Q: How does an antibody grip a surface where tyrosines and isoleucines lie among arginines, lysines and acids, so that covering a greasy patch means accommodating a charge? That is the problem at this site on 3-dehydroquinate dehydratase from a Saprospiraceae bacterium.

The target: MSTINIINGPNLNEVGIRETSVYGKANLNQYLNKLKEENFEINIEIFQSNHEGEIIQHLQKIKDSSLGIIINPAAYTHTSIGIRDALAIQSCPIIEIHISKISDREDFRHTSLMKDYAWSYIEGYGIDGYRIALERIKELSAIKSR

The starting Fv: VH: DVQLQESGPSLVKPSQTLSLTCSVTGDSVTSRLWSWIRKFPGNRLEYMGYVSPEGSTYYNPSLKSRISITRDTSKNQYYLDLNSVTTEDTATYYCANFFLRYWGQGTLVTVSA VL: DIVLTQSPATLSVTPGNSVSLSCRASQSVSDFFHWYQQKSHESPRLLIKAASFSVSGIPSRFSGSGSGTDFTLSINSVETEDFGMYFCQQAQGANWTFGGGTKLEIK

This is the structural model for those sequences.
Amino acid sequence: MSTINIINGPNLNEVGIRETSVYGKANLNQYLNKLKEENFEINIEIFQSNHEGEIIQHLQKIKDSSLGIIINPAAYTHTSIGIRDALAIQSCPIIEIHISKISDREDFRHTSLMKDYAWSYIEGYGIDGYRIALERIKELSAIKSR
Amino acid sequence: DVQLQESGPSLVKPSQTLSLTCSVTGDSVTSRLWSWIRKFPGNRLEYMGYVSPEGSTYYNPSLKSRISITRDTSKNQYYLDLNSVTTEDTATYYCANFFLRYWGQGTLVTVSA
Amino acid sequence: DIVLTQSPATLSVTPGNSVSLSCRASQSVSDFFHWYQQKSHESPRLLIKAASFSVSGIPSRFSGSGSGTDFTLSINSVETEDFGMYFCQQAQGANWTFGGGTKLEIK
């Protein structure tokens, strides 16, 4: 059975603790596990690493089995040609996601090295962006199966 | 099949709060993001915002702090409140799922004295 | 905000002819770009998702193309049931916007 892969870069294991928002602030890991449980009819794998090389190796590992990729590269968005190249080898739909609206921040954060290989790009929805991306990737994967 | 149905008043006076209900069948308000959209006279569409299964919300900045979207999981309904309305808020209001695949039939709300 | 400009505002066509409707974005968008049809007294209906992907239940005479800032909805051999309003939409990020619409009417 093919898998939808959620891949999270640096510091995303800490999301939900540093938020100043009011009630409903679960950490991202709990949110994603709930999404996985709610969508038991598909296989969803969640991977997080602070280490560029681990993300690259994971992308290489999944390239023949992935039905779709949801990736938040975090800070590596702006610096990692290695992750960009690992996305280039994928044949499944890729959605790049960011929790905040990074286009409103520092100028160097406006450039995404990943964007050329992403079929869709989502920012500024907070952790809800993962639910949005999951619904979208299911549609894209069904279409691209041919 | 998912079905959505708007309900609420068709006439609201200026400065009052416009309140609408969307009843959802064929899916759960706790399983999806649910949207409100409006269409002004002259065919301009405006995305108003959404509520998530967890109760978090997004609101269009053009509505500032006038808008509130909430839900009631026991009734499988979600709601729109728009405060301090003016005649410029006269529109047909639609509920829909997040990706706008499934729409309600729409309800015209006129704001006039 | 990303402004979507649709042209023409009104398009008169004889059934059987083909047409193209244009939508231009004020800045580049990804494939979160969609087309909707709204006939008189009906709710909007999703026609094309992700710029060019078909939607189940939509006739094959509808197709979408384009990328970046310039997008096109094509209707091959217009039928009488196709008359109505057509809207483009960008859904990149959280601040979704719609075009002003193109009215397709019988010539």

A: Each mutant tests an answer against the best design so far. The structures and outcomes are all computed, and none comes from an assay. Residues are numbered sequentially along each chain, without an antibody numbering scheme, and binder residues are marked VH or VL.

Q: Is VL Gly93Ser expected to keep, gain or lose binding?

A: It is likely to gain binding, and it is carried forward. The glycine, in CDR-L3, offers only a backbone hydrogen bond to target Tyr125. Serine keeps that and rests against target Lys101 and Glu123. The pose shifts, adding backbone hydrogen bonds from VL Ala91 to target Tyr125 and from VL Gln92 to target Glu123, although some packing elsewhere is lost. A small polar side chain may help seat the loop beside these charged residues.

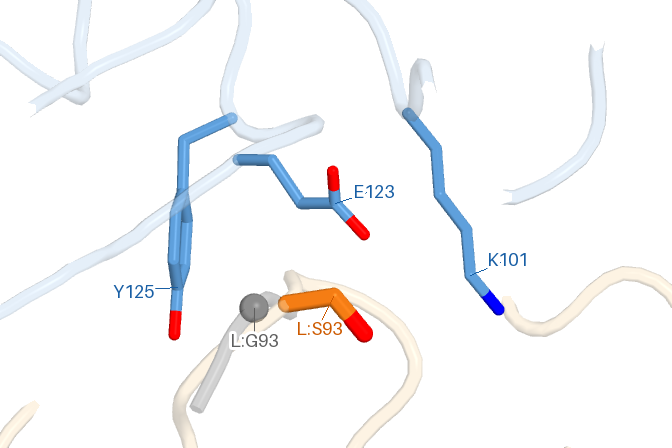
VL Gly93Ser beside target Lys101, Glu123 and Tyr125, with the old residue gray, the new one orange and the target's residues blue. Dashes in these pictures mark polar contacts in a single prediction; the text follows the consensus of the predictions, so the two can differ.

Q: Would I regret ordering VH Tyr50Lys + VH Glu54Tyr?

A: Probably; predicted binding gets far worse. In CDR-H2, VH Tyr50 lies against target Tyr125 and hydrogen-bonds to its backbone and to target Asp128, while VH Glu54 forms salt bridges with target Lys34 and Arg131. The mutant cannot be placed reliably. Losing the ring at VH 50 is a plausible cause, but the two mutations are not separated here.

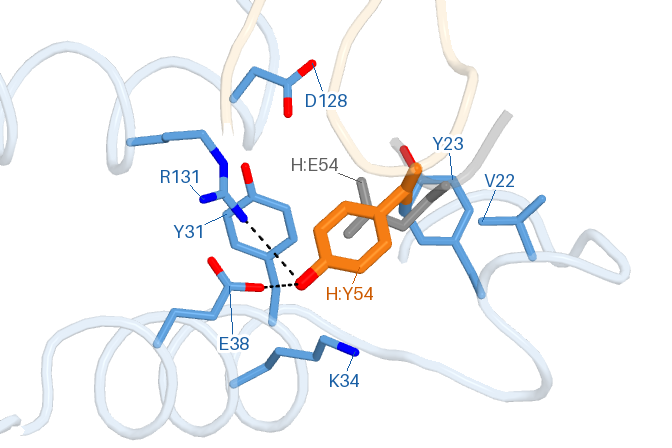
VH Glu54Tyr with target residues including Tyr31, Lys34, Asp128 and Arg131.

Q: Is VH Leu33Tyr an improvement or a regression?

A: A large predicted regression. This CDR-H1 leucine sits against target Asp128, and with tyrosine no dependable pose emerges. The longer, rigid side chain may not fit the space.

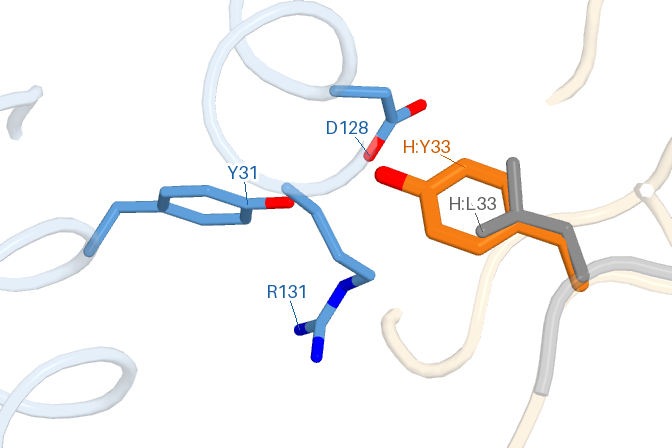
VH Leu33Tyr laid onto the earlier design's pose, near target Tyr31, Asp128 and Arg131.

Q: Should VH Leu33Trp + VL Gln92Arg keep, gain or lose binding?

A: It is likely to lose a great deal. The leucine meets target Asp128, and the glutamine leans on target Tyr121 while pairing its backbone with that of target Glu123. The mutant's placement is too uncertain to read contacts from. Another ring at VH 33 fits the idea of crowding, though the arginine may contribute.

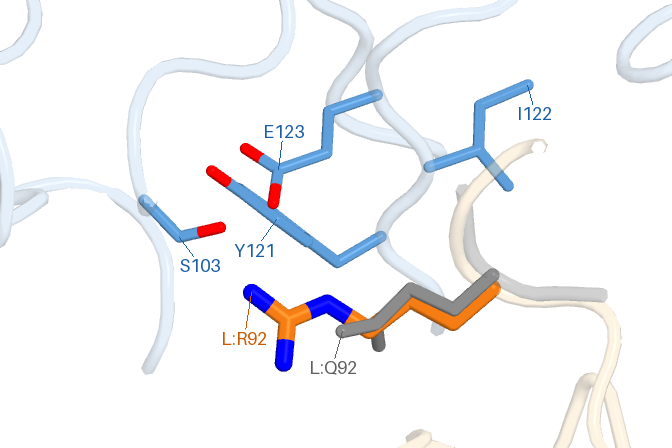
VL Gln92Arg beside target Ser103, Tyr121, Ile122 and Glu123.

Q: Binding-wise, is VL Trp96Phe something I'd regret?

A: Probably; binding is predicted to weaken. The CDR-L3 tryptophan hydrogen-bonds to target Tyr125, and phenylalanine has no ring NH with which to do so. That missing polar group is a reasonable explanation, though there is no trustworthy mutant pose to confirm it.

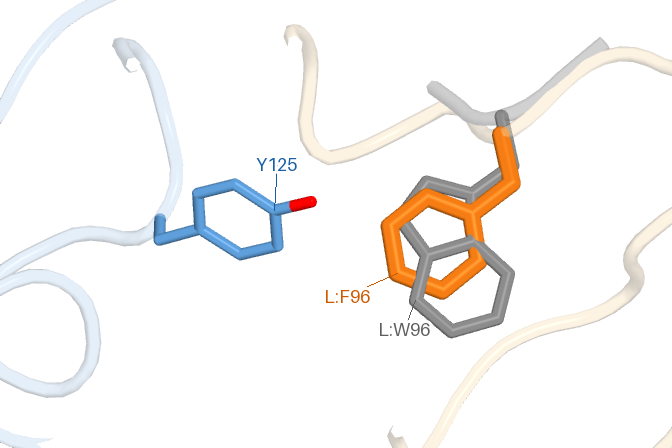
VL Trp96Phe laid onto the earlier design's pose, next to target Tyr125.

Q: Is VL Asp31Lys + VL Phe32Arg a step forward or back?

A: A long step back in predicted binding. In CDR-L1, the aspartate hydrogen-bonds to target Ser120 and forms a salt bridge with target Arg136. The phenylalanine nestles among target Ser120, Ile122, Ile132 and Arg136. The mutant finds no settled position, plausibly because it brings positive charges toward an arginine while uncovering a hydrophobic patch.

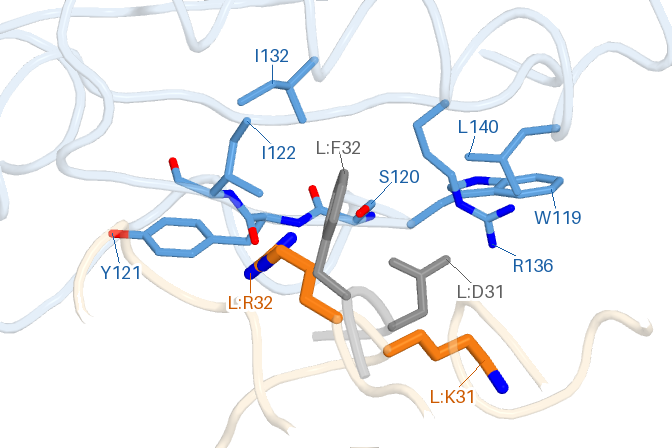
VL Asp31Lys + VL Phe32Arg laid onto the earlier design's pose, near target Ser120, Ile122, Ile132 and Arg136.

Q: What is expected of VH Pro53Tyr + VL Ser30Ile: binding kept, gained or lost?

A: A large gain is likely, and both mutations are carried forward. The CDR-H2 proline only grazes target Arg131, whereas tyrosine packs against it, as aromatic rings often do with arginine. In CDR-L1, isoleucine gives up serine's hydrogen bond to the backbone of target Tyr121, but still touches target Ser120 and Tyr121 and also reaches Lys115 and Ala118.

Meanwhile VH Tyr50 loses its hydrogen bond to target Asp128, and VH Glu54 loses both its salt bridge to target Arg131 and its unfavorable closeness to Asp128. Broader packing seems to outweigh the lost bonds, but neither mutation can be credited alone.

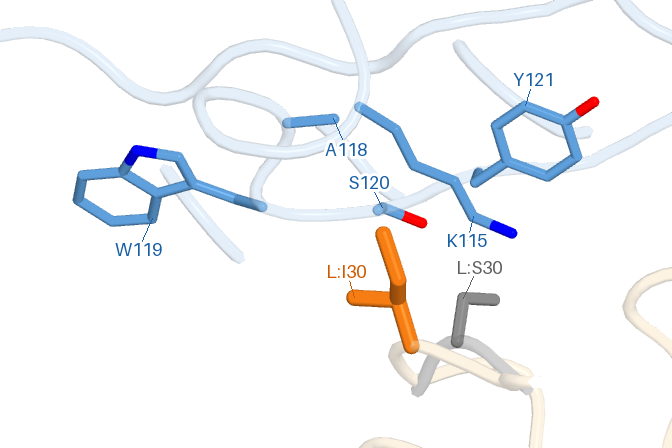
VL Ser30Ile among target Lys115, Ala118, Trp119, Ser120 and Tyr121.

Q: Would ordering VL Ala91Gly be a cause for regret?

A: Probably; modelled binding falls sharply. Both residues make the same backbone hydrogen bond to target Tyr125. Elsewhere, VL Ile30 leaves target Ser120 and VL Phe32 leaves target Ile132, but VH gains contacts, so the contacts do not readily explain the drop. Glycine may make CDR-L3 too flexible.

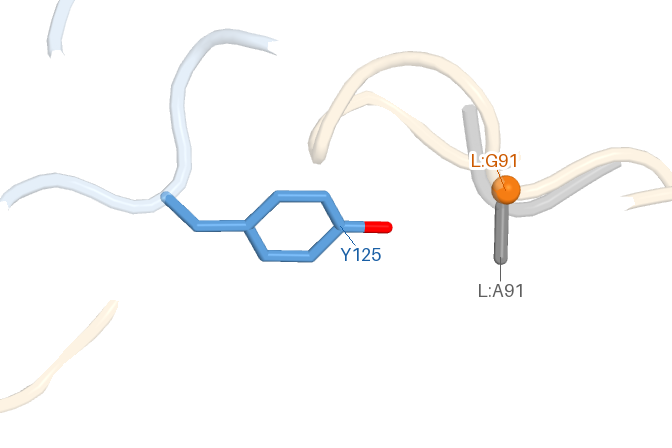
VL Ala91Gly beside target Tyr125.

Q: Does VH Glu54Tyr + VL Trp96His improve on the best design so far, or fall behind it?

A: It is a predicted improvement, and both mutations stay. Tyrosine keeps the glutamate's contact with target Tyr31, histidine keeps the tryptophan's hydrogen bond to target Tyr125, and VH Ser56 gains one to target Asp128. Removing a negative charge may help CDR-H2 approach that aspartate. Histidine also has the polar ring nitrogen that phenylalanine lacks. Their shares are unknown, but the result casts more suspicion on VH Tyr50Lys in the earlier pairing.

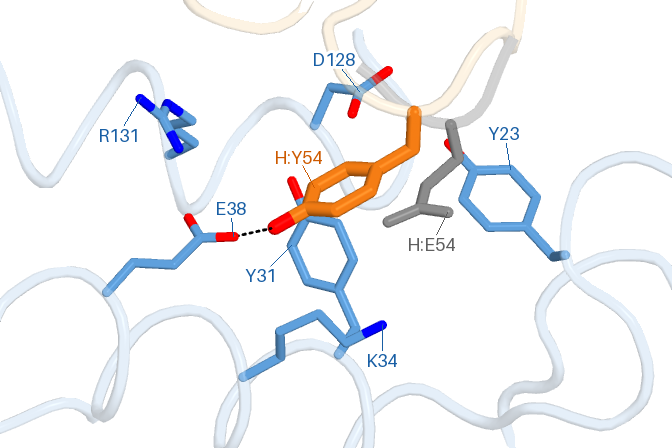
VH Glu54Tyr with target Tyr23, Tyr31, Lys34, Glu38, Asp128 and Arg131.

Q: Is VH Tyr53Trp + VL Ala94Val likely to keep, gain or lose binding?

A: It is likely to lose heavily. Tryptophan makes no consistent target contact where tyrosine lies against target Arg131. Valine preserves alanine's backbone bond to target Glu123 and contact with Tyr125, and adds Gly124, while VL Ile30 slips off target Ser120. The lost arginine packing looks the likelier cause, although a branched residue could also strain CDR-L3.

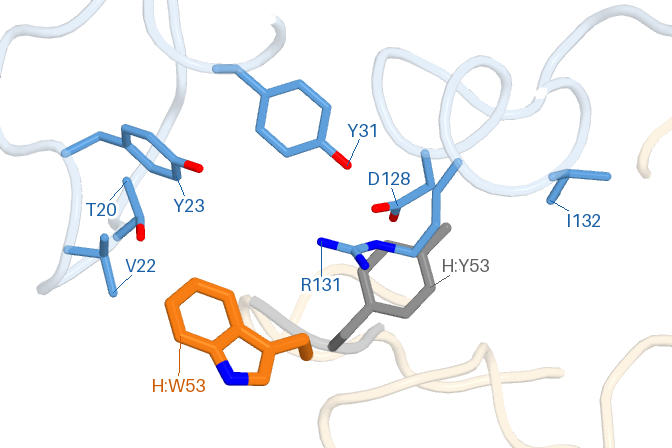
VH Tyr53Trp with target residues including Tyr31, Asp128, Arg131 and Ile132.

Q: Would I regret VH Tyr53Phe + VL Phe32Asn?

A: Probably; computed binding is much worse, and no reliable pose remains. The VH mutation removes only a hydroxyl from the ring on target Arg131. The VL mutation puts a small polar amide in place of the ring covering target Ile122, Ile132 and Arg136. That seems the harsher change, but it is not isolated.

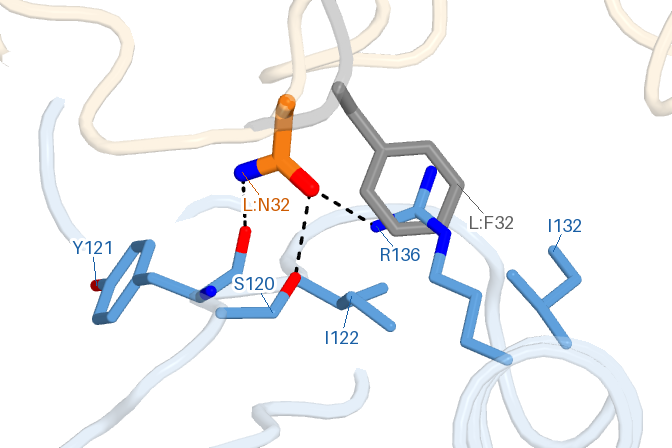
VL Phe32Asn near target Ser120, Tyr121, Ile122, Ile132 and Arg136.

Q: Is VH Leu33Phe + VL Ser93Phe an improvement or a regression?

A: A large regression is predicted. At VH 33, contact moves from target Ile132 to the charged Asp128 and Arg131. At VL 93, where serine now only brushes the target, phenylalanine presses on target Lys101, Ser103 and Glu123 and makes a backbone hydrogen bond to Tyr125. Added contact need not help: both rings may be covering polar groups that prefer water.

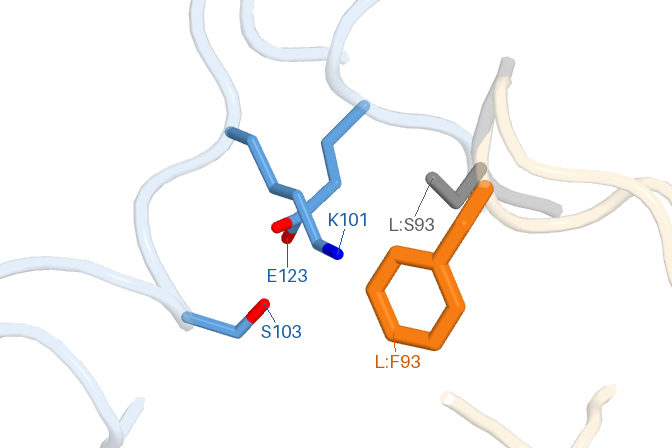
VL Ser93Phe beside target Lys101, Ser103 and Glu123.

Q: With VH Tyr50Trp + VL Ala91Phe, should binding hold, rise or fall?

A: It is expected to fall steeply. Both original residues meet target Tyr125, the tyrosine by packing and the alanine through its backbone. Enlarging both may overcrowd that spot, though the mutant cannot be positioned well enough to tell.

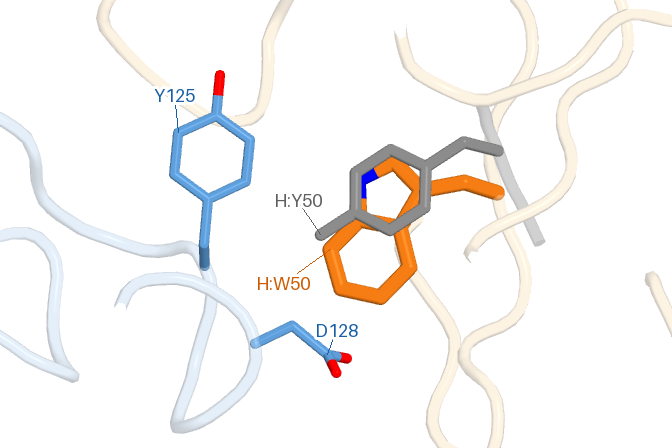
VH Tyr50Trp near target Tyr125 and Asp128.

Q: Is VH Ser31Arg + VL Ala50Ile an order I'd regret?

A: Probably; predicted binding gets worse. The CDR-H1 serine skims target Arg131, and arginine finds no lasting contact there, perhaps through charge repulsion. In CDR-L2, isoleucine turns alanine's faint touch on target Arg136 into packing, but VL Phe53 loses its own contact with that residue, so one may simply displace the other.

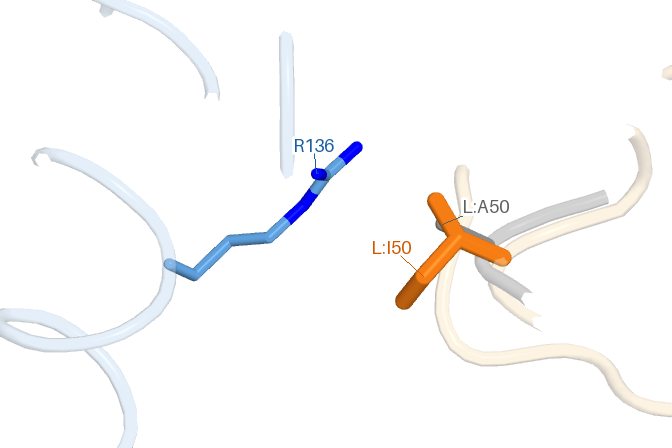
VL Ala50Ile beside target Arg136.

Q: Which design comes out best overall?

A: The one carrying VH Pro53Tyr + VH Glu54Tyr + VL Ser30Ile + VL Gly93Ser + VL Trp96His. It is predicted to bind far better than the start, with a confidently modelled interface.

Its sequence: VH: DVQLQESGPSLVKPSQTLSLTCSVTGDSVTSRLWSWIRKFPGNRLEYMGYVSYYGSTYYNPSLKSRISITRDTSKNQYYLDLNSVTTEDTATYYCANFFLRYWGQGTLVTVSA VL: DIVLTQSPATLSVTPGNSVSLSCRASQSVIDFFHWYQQKSHESPRLLIKAASFSVSGIPSRFSGSGSGTDFTLSINSVETEDFGMYFCQQAQSANHTFGGGTKLEIK

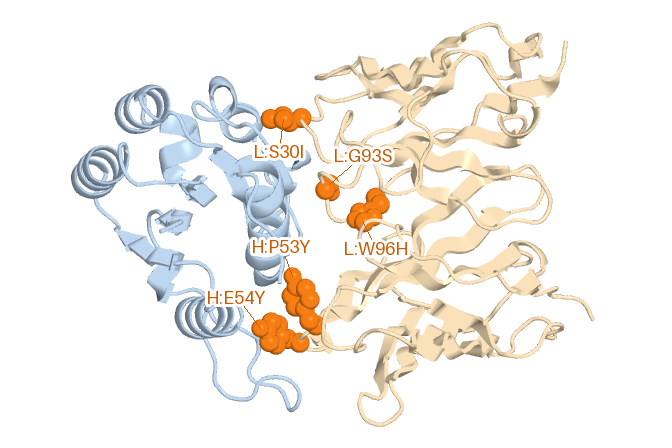
The whole final complex, with the target pale blue, the binder pale orange and the side chains that differ from the start as orange spheres.

Q: What does this target want from a binder?

A: The predictions favor a close fit around target Tyr125, with rings at VH Tyr50 and VH Phe98, a hydrogen-bonding ring at VL 96, and CDR-L3 backbone bonds to target Glu123 and Tyr125. That loop does best with alanine at VL 91 and 94 and serine at VL 93.

They also favor hydrophobic cover: VL Ile30 by target Tyr121, VL Phe32 over target Ile122 and Ile132, and VH Leu33 on Ile132. Tyrosines at VH 53 and 54 meet target Arg131 and Tyr31. Among the polar contacts, VH Ser52 and Ser56 bond to target Asp128, VL Asp31 pairs with target Arg136, and VL Lys49 with target Glu139.

They disfavor aromatics at VH 33, glycine at VL 91 and phenylalanine at VL 96. Less certainly, since the evidence comes from paired mutations, they argue against positive charges facing the target's arginines, a polar residue at VL 32, tryptophan at VH 50 or 53, and bulky rings at VL 91 or 93.